Student: An arginine on a strand of the target, a bacterial helix-turn-helix transcriptional regulator, meets both a glutamate and a histidine of the starting nanobody.

The target is: MKSNISGCSVEEAMRLLGGRWRLLIASYLIDGPRRFNDLRRDMPGISQRSLTLDLRALEEAGLVKRTVYPTAPVKVEYELTPDGERLKPVVEVMKEFGLWVKGKAPD

The nanobody is: QVQLVESGGGLVQAGGSLRLSCAASGFTVSEAESYWYRQAPGKEREWVAAILEGDLHIEYADSVKGRFTISRDNAKNTVYLQMNSLKPEDTAVYYCYVDYDGEYWGQGTQVTVSA

Predicted complex (target, then binder):
Amino acid sequence: MKSNISGCSVEEAMRLLGGRWRLLIASYLIDGPRRFNDLRRDMPGISQRSLTLDLRALEEAGLVKRTVYPTAPVKVEYELTPDGERLKPVVEVMKEFGLWVKGKAPD
Amino acid sequence: QVQLVESGGGLVQAGGSLRLSCAASGFTVSEAESYWYRQAPGKEREWVAAILEGDLHIEYADSVKGRFTISRDNAKNTVYLQMNSLKPEDTAVYYCYVDYDGEYWGQGTQVTVSA
């Protein structure tokens, strides 16, 4: 039983943040609301289907909210919820690790 | 280069139907936010319908809700506006508008609804 506690917490986090794009999506939402196409343009290589599914997963997890503004024309935006703001320090640690990884790669 | 070509306009009696087409080239229409606008003589251009987030979110102006339907055919790279129960007040030039990596407008197609 000695190994279960530390792996359980990380596993629970990855249940919400699994996949290639979810944490990256969160990183682009840190500075405020974004439209779907703004996010798609920021992430070359993401398909429209992948972005849709991952936004729905983040919304279902309560980390992102989708707001429909009844303007003419209509506007739809995504933003972090208060619970989603907890991803901010997670994104920062991931960026720090990513910079370390990039420093190890040969040119 | 991005191009939008509208077609399907014409003269129709009140209560009739028309289907407008906006054929797109230079991009994949499923990756864009697509809109129909119209402009009646002497009036400002007004929004009519939108298909956003692929086809997950569709909205209409109140004046056309229940009568008009926006749709998309990805195989033909074309956005449609099905207009039913047409009224003389629907007489206008109809424009296709797309937001993809910039804003793009079609040339417009005339719709005239006679009483």
């Amino acid at each position: 039983m000695k190994s279960n506690i530390s792996g359980c917490s990380v596993e629970e986090a990855m249940r919400l943040l699994g996949g290639r794009w979810r944490l990256l999506i969160a990183s682009y939402l840190i500075d405020g609301p974004r439209r779907f196409n703004d996010l798609r343009r920021d992430m070359p290589g993401i398909s429209q289907r992948s972005l849709t599914l991952d936004l729905r997963a983040l919304e279902e997890a309560g980390l992102v909210k989708r707001t429909v503004y009844p303007t003419a024309p209509v506007k739809v935006e995504y933003e972090l919820t208060p619970d989603g703001e907890r991803l901010k320090p997670v994104v920062e640690v991931m960026k720090e690790f990513g910079l370390w990884v990039k420093g190890k790669a040969p040119d | 280069q991005v191009q939008l070509v509208e077609s399907g306009g014409g003269l129709v009696q009140a209560g009739g139907s028309l289907r407008l087409s906006c054929a797109a080239s230079g991009f994949t229409v499923s990756e864009a936010e697509s809109y129909w606008y119209r402009q009646a003589p002497g009036k400002e251009r007004e929004w009519v319908a939108a298909i956003l987030e692929g086809d997950l979110h569709i909205e209409y102006a109140d004046s056309v809700k229940g009568r008009f339907t926006i749709s998309r055919d990805n195989a033909k790279n074309t956005v449609y506006l099905q207009m039913n129960s047409l009224k003389p007040e629907d007489t206008a030039v109809y424009y296709c508008y797309v937001d993809y990596d910039g804003e793009y407008w079609g040339q417009g197609t005339q719709v005239t609804v006679s009483a």

How should I read its mutants?

Tutor: Every structure and outcome here is computed, with no experimental check. Numbering is sequential along each chain, not an antibody scheme. Each mutant is compared with the baseline, the best design so far.

Student: Binder Glu33 in CDR1 forms a salt bridge with target Arg35 and rests against Asn37. Would E33L likely compromise the binder's hold?

Tutor: Yes, it likely would. No reliable pose emerges, but leucine presumably cannot replace the charge pairing.

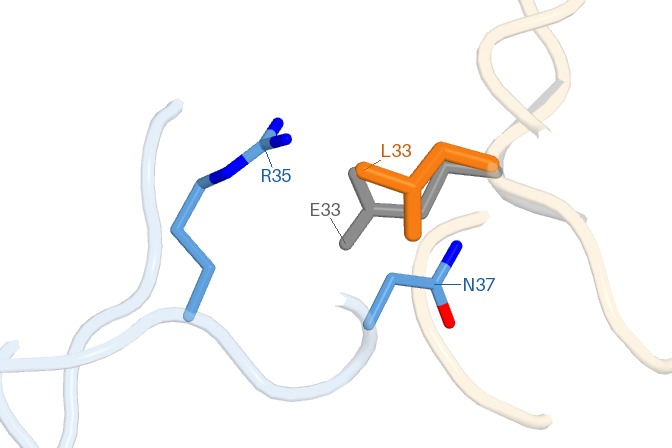
E33L overlaid on the baseline pose near target Arg35 and Asn37, with the old side chain gray, the new one orange and target residues blue. These views use one predicted model apiece and draw its polar contacts as dashes; the text follows the consensus of the predictions, so the two can differ.

Student: Binder Ala50 in CDR2 grazes target Val74. Should I expect A50W to leave binding intact, or change it?

Tutor: Expect a change for the worse. The binder's placement becomes uncertain; perhaps tryptophan is too bulky here.

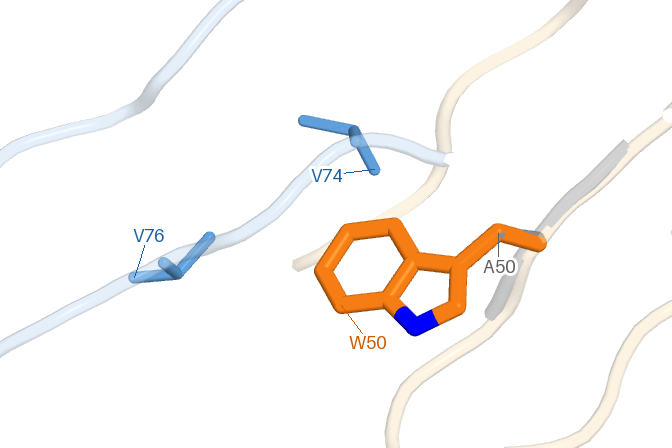
A50W overlaid on the baseline pose near target Val74 and Val76.

Student: Binder Asp99 in CDR3 has a salt bridge to target Arg35 and a backbone hydrogen bond to Asn37. Is D99T beneficial, detrimental or neutral?

Tutor: Neutral, as predicted, so the baseline stays. Threonine only brushes Arg35, and the contacts don't explain why losing the bridge costs so little.

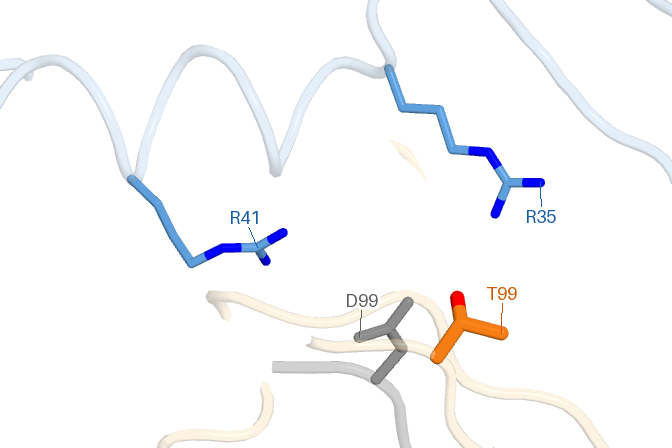
D99T beside target Arg35 and Arg41.

Student: Binder His57 in CDR2 hydrogen-bonds to target Arg66 and touches Val68 and Val76. How does H57T affect the favourability of binding?

Tutor: It goes up sharply in the prediction, making this the baseline. Threonine keeps the Arg66 bond and sits against target Val74 and Val76. Binder Glu31 now touches target Gln48 and hydrogen-bonds to its backbone, while binder Leu56 shifts from target Thr52 to Arg66. The smaller side chain may let the loops settle better.

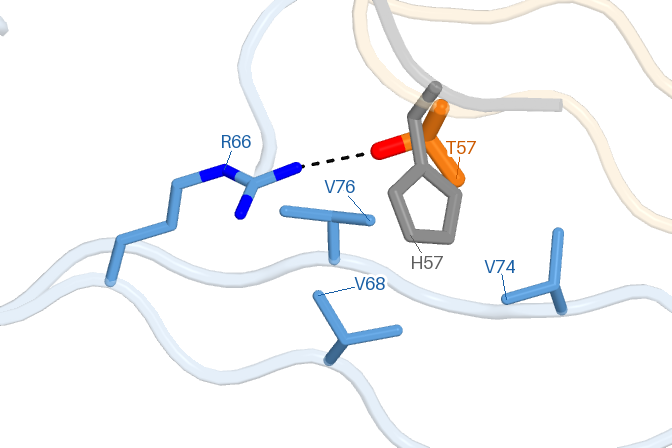
H57T among target Arg66, Val68, Val74 and Val76.

Student: Binder Leu52 in CDR2 leans on target Val74. With L52D, is binding predicted to drop?

Tutor: Yes, predicted to drop steeply, with no dependable pose. Putting a charge against valine probably costs aspartate its water without offering a partner.

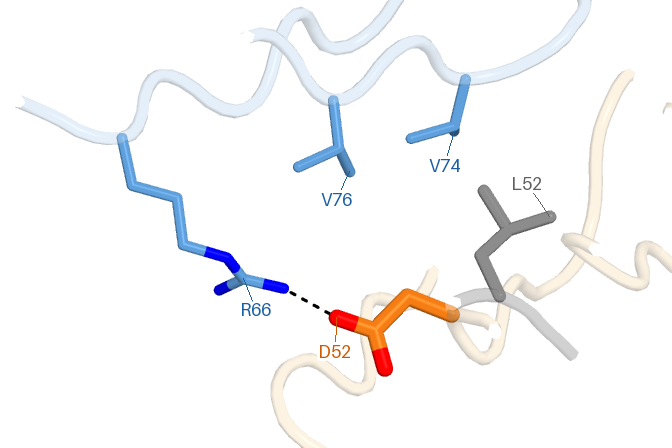
L52D near target Arg66, Val74 and Val76.

Student: Binder Gly54 in CDR2 just reaches target Gln48. Would G54Q likely compromise the hold?

Tutor: Yes, it would probably loosen. Glutamine makes fuller contact with Gln48, so the cost may lie in losing glycine's backbone freedom.

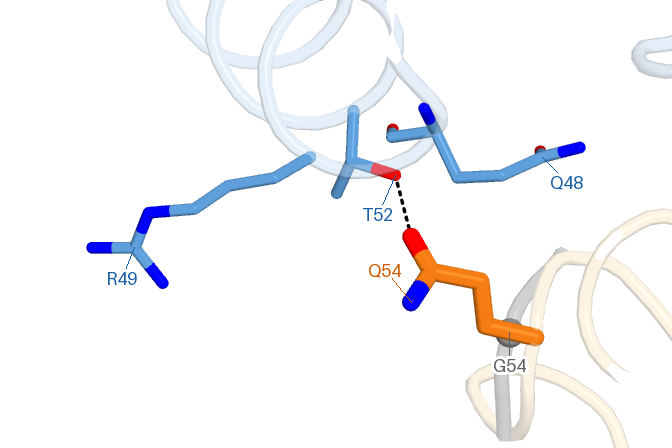
G54Q beside target Gln48, Arg49 and Thr52.

Student: Binder Asp99 now pairs with target Arg35 and Arg41, keeping its backbone bond to Asn37. Should I expect D99E to leave binding intact, or change it?

Tutor: Expect a change for the better, and it joins H57T in the baseline. Glu99 retains only the Arg35 bridge. Binder Glu33 regains its own Arg35 bridge, which had lapsed, and binder Tyr100 loses a backbone bond to target Arg41. Since threonine was tolerated earlier, charge alone seems an incomplete explanation; the longer reach may help.

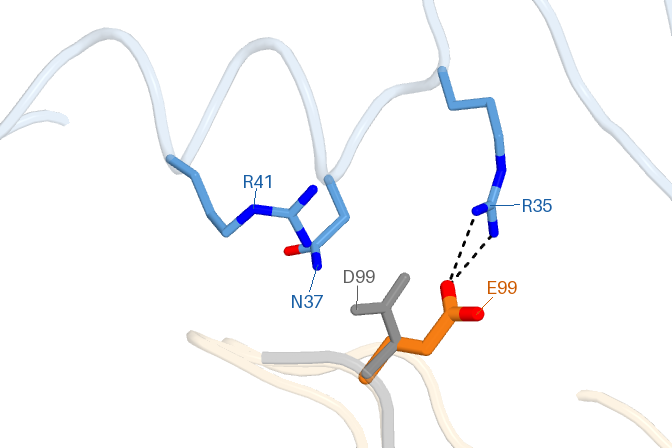
D99E with target Arg35, Asn37 and Arg41.

Student: Binder Ser34 in CDR1 has no consistent contact with the target. Choose a label for S34L: beneficial, detrimental or neutral.

Tutor: Detrimental, by prediction. Leucine makes no lasting contact either, so the interface offers no explanation. It may disturb the nanobody's own packing.

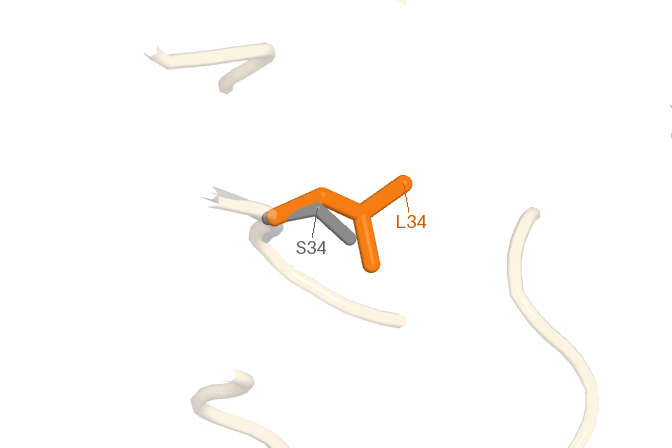
S34L, with no target residue close enough to draw.

Student: On this baseline, binder Glu33 again bridges to target Arg35 and touches Asn37. How does E33L affect the favourability of binding now?

Tutor: Computed favourability goes far down, and again no trustworthy pose appears. Binder Glu99, though also paired with Arg35, apparently cannot cover for the loss.

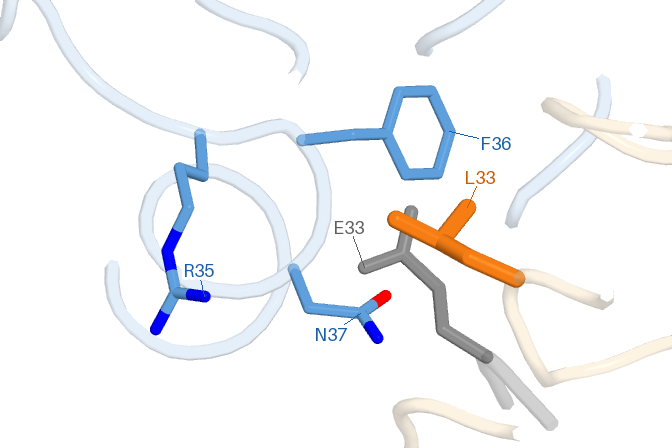
E33L near target Arg35, Phe36 and Asn37.

Student: Binder Asp101 in CDR3 only skims target Arg40 and Arg41. Assume D101S were introduced. Is binding predicted to drop?

Tutor: Yes, a large drop is predicted, and the binding geometry is unresolved. Such light contact hardly accounts for that, but attraction between an acid and nearby arginines could matter even at a distance.

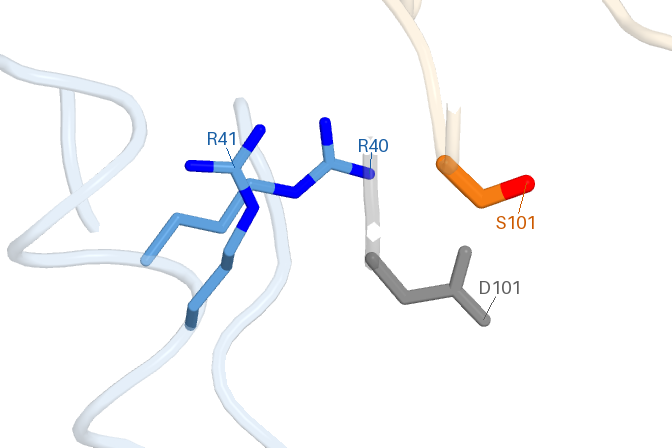
D101S beside target Arg40 and Arg41.

Student: Binder Thr57 hydrogen-bonds to target Arg66 and nestles against Val74 and Val76. Would T57Y likely compromise the hold?

Tutor: Yes, and probably severely. Tyrosine bonds to Arg66 and lies against it, but leaves the valines. Binder Glu31 loses target Arg40 and Gln48, while binder Leu56 and Tyr100 recover their old contacts with target Thr52 and Arg41, respectively. Histidine and tyrosine both trail threonine despite bonding to Arg66, which suggests that compact shape matters here.

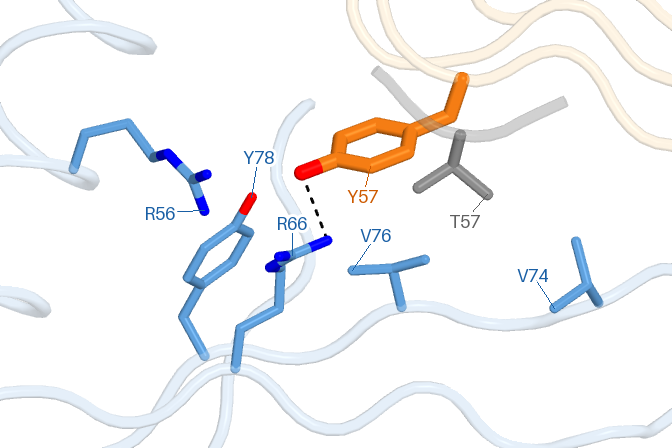
T57Y among target Arg56, Arg66, Val74, Val76 and Tyr78.

Student: Binder Leu52 now has only glancing contact with target Val74 and Val76. Should I expect L52P to leave binding intact, or change it?

Tutor: Expect it to become much worse. No convincing pose is found. Proline may distort CDR2 and, like aspartate, it removes leucine's long nonpolar side chain.

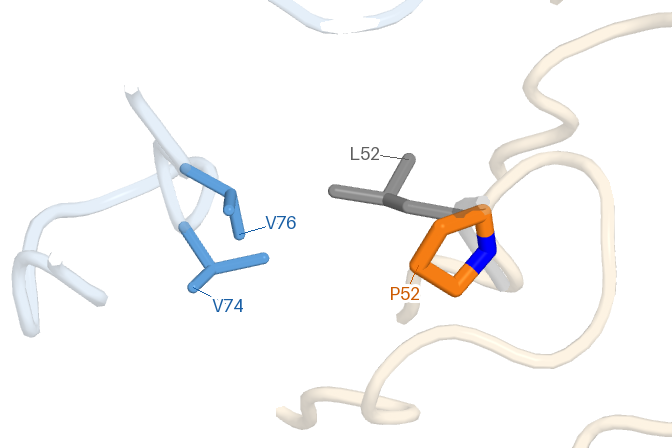
L52P overlaid on the baseline pose near target Val74 and Val76.

Student: Binder Glu53 in CDR2 lies against target Phe36, Val76 and Tyr78. It has a salt bridge to Arg66, a hydrogen bond to Tyr78 and a backbone bond to Gln48. Is E53I beneficial, detrimental or neutral?

Tutor: Strongly detrimental in the prediction, leaving the binder without a clear placement. Isoleucine is nonpolar enough for those rings, but presumably cannot make up for the carboxylate's bonds to Arg66 and Tyr78.

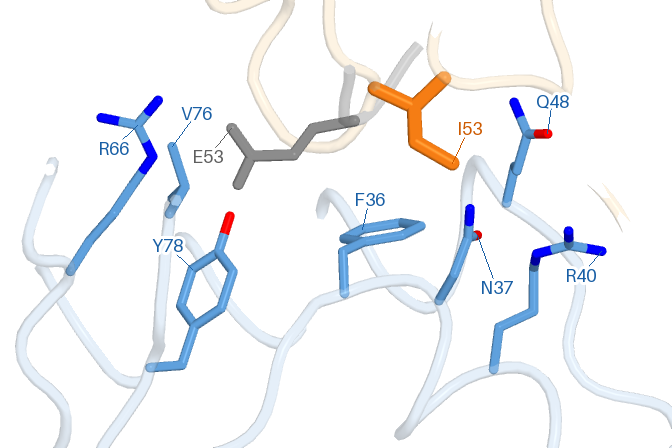
E53I with target residues including Phe36, Gln48, Arg66, Val76 and Tyr78.

Student: Binder Leu56 in CDR2 rests on target Arg66. How does L56R affect the favourability of binding?

Tutor: Predicted favourability goes up greatly, and the substitution enters the baseline. The new arginine forms a salt bridge with target Glu59 and lies along target Arg56 and Arg66. The bridge and packing seem to outweigh the nearby like charges, and the flat ends of arginines can stack despite their charge.

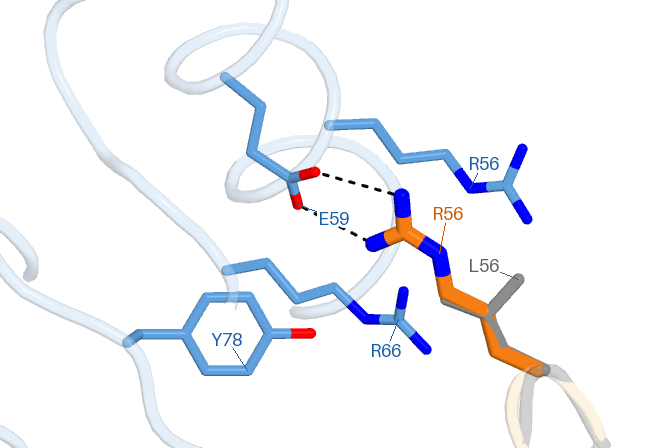
L56R among target Arg56, Glu59, Arg66 and Tyr78.

Student: Binder Tyr100 in CDR3 makes backbone hydrogen bonds to target Asn37 and Arg40, and presses against Arg40. With Y100F, is binding predicted to drop?

Tutor: No, it's predicted to stay about level, so tyrosine remains. Phenylalanine keeps the same contacts, suggesting the hydroxyl adds little.

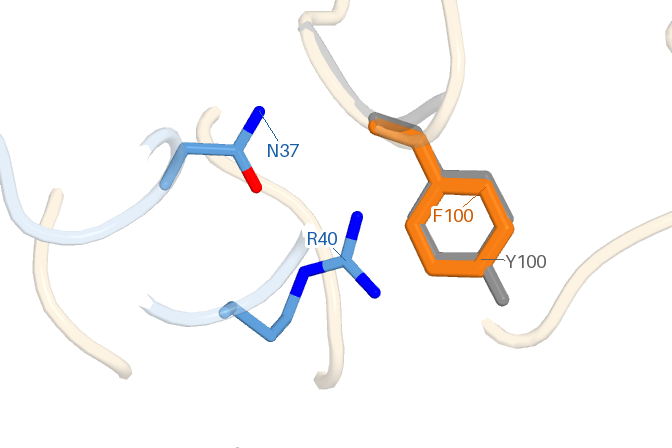
Y100F beside target Asn37 and Arg40.

Student: The binder's own Glu59, in CDR2, touches target Val74. Would E59V likely compromise the hold?

Tutor: Yes, likely by a lot. Valine still touches Val74, but binder Trp47 and Thr57 lose their contact with it, and binder Glu33 loses target Asn37. The short, branched side chain may shift how the whole face sits.

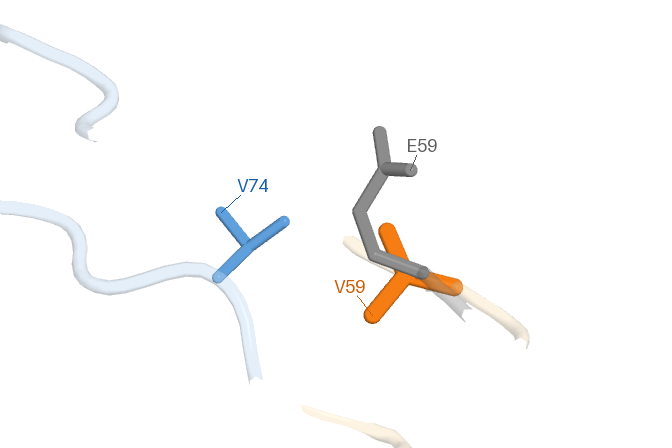
E59V beside target Val74.

Student: Which design comes out best overall?

Tutor: The one carrying H57T, D99E and L56R, predicted to be far better than the start, with a confidently modelled interface: QVQLVESGGGLVQAGGSLRLSCAASGFTVSEAESYWYRQAPGKEREWVAAILEGDRTIEYADSVKGRFTISRDNAKNTVYLQMNSLKPEDTAVYYCYVEYDGEYWGQGTQVTVSA

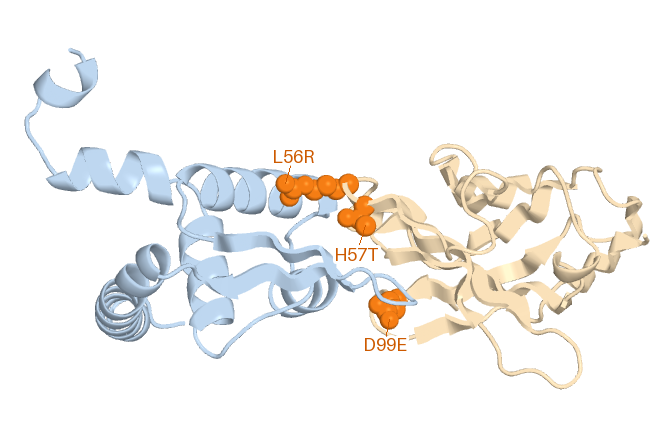
The final complex, with the target pale blue, the binder pale orange and the side chains changed by H57T, D99E and L56R as orange spheres.

Student: So what does this target want from a binder?

Tutor: The predictions favor acids facing its arginines: binder Glu53 at target Arg66 and Tyr78, Glu99 at target Arg35, and Asp101 at target Arg40, where the final design has a salt bridge. They also favor keeping binder Glu33, although its only final contact is target Asn37. At binder position 56 they prefer an arginine that reaches target Glu59.

Around the target's nonpolar Pro73, Val74 and Val76, they favor a compact, hydrogen-bonding Thr57, with binder Leu52 and Glu59 retained; binder Tyr35 and Trp47 also touch this patch but are untested. Either tyrosine or phenylalanine suits binder position 100. They disfavor larger residues like those tried at binder positions 34, 50 and 54, rings at 57, aspartate or proline at 52, and trading the acids at 33, 53, 59 or 101 for uncharged side chains.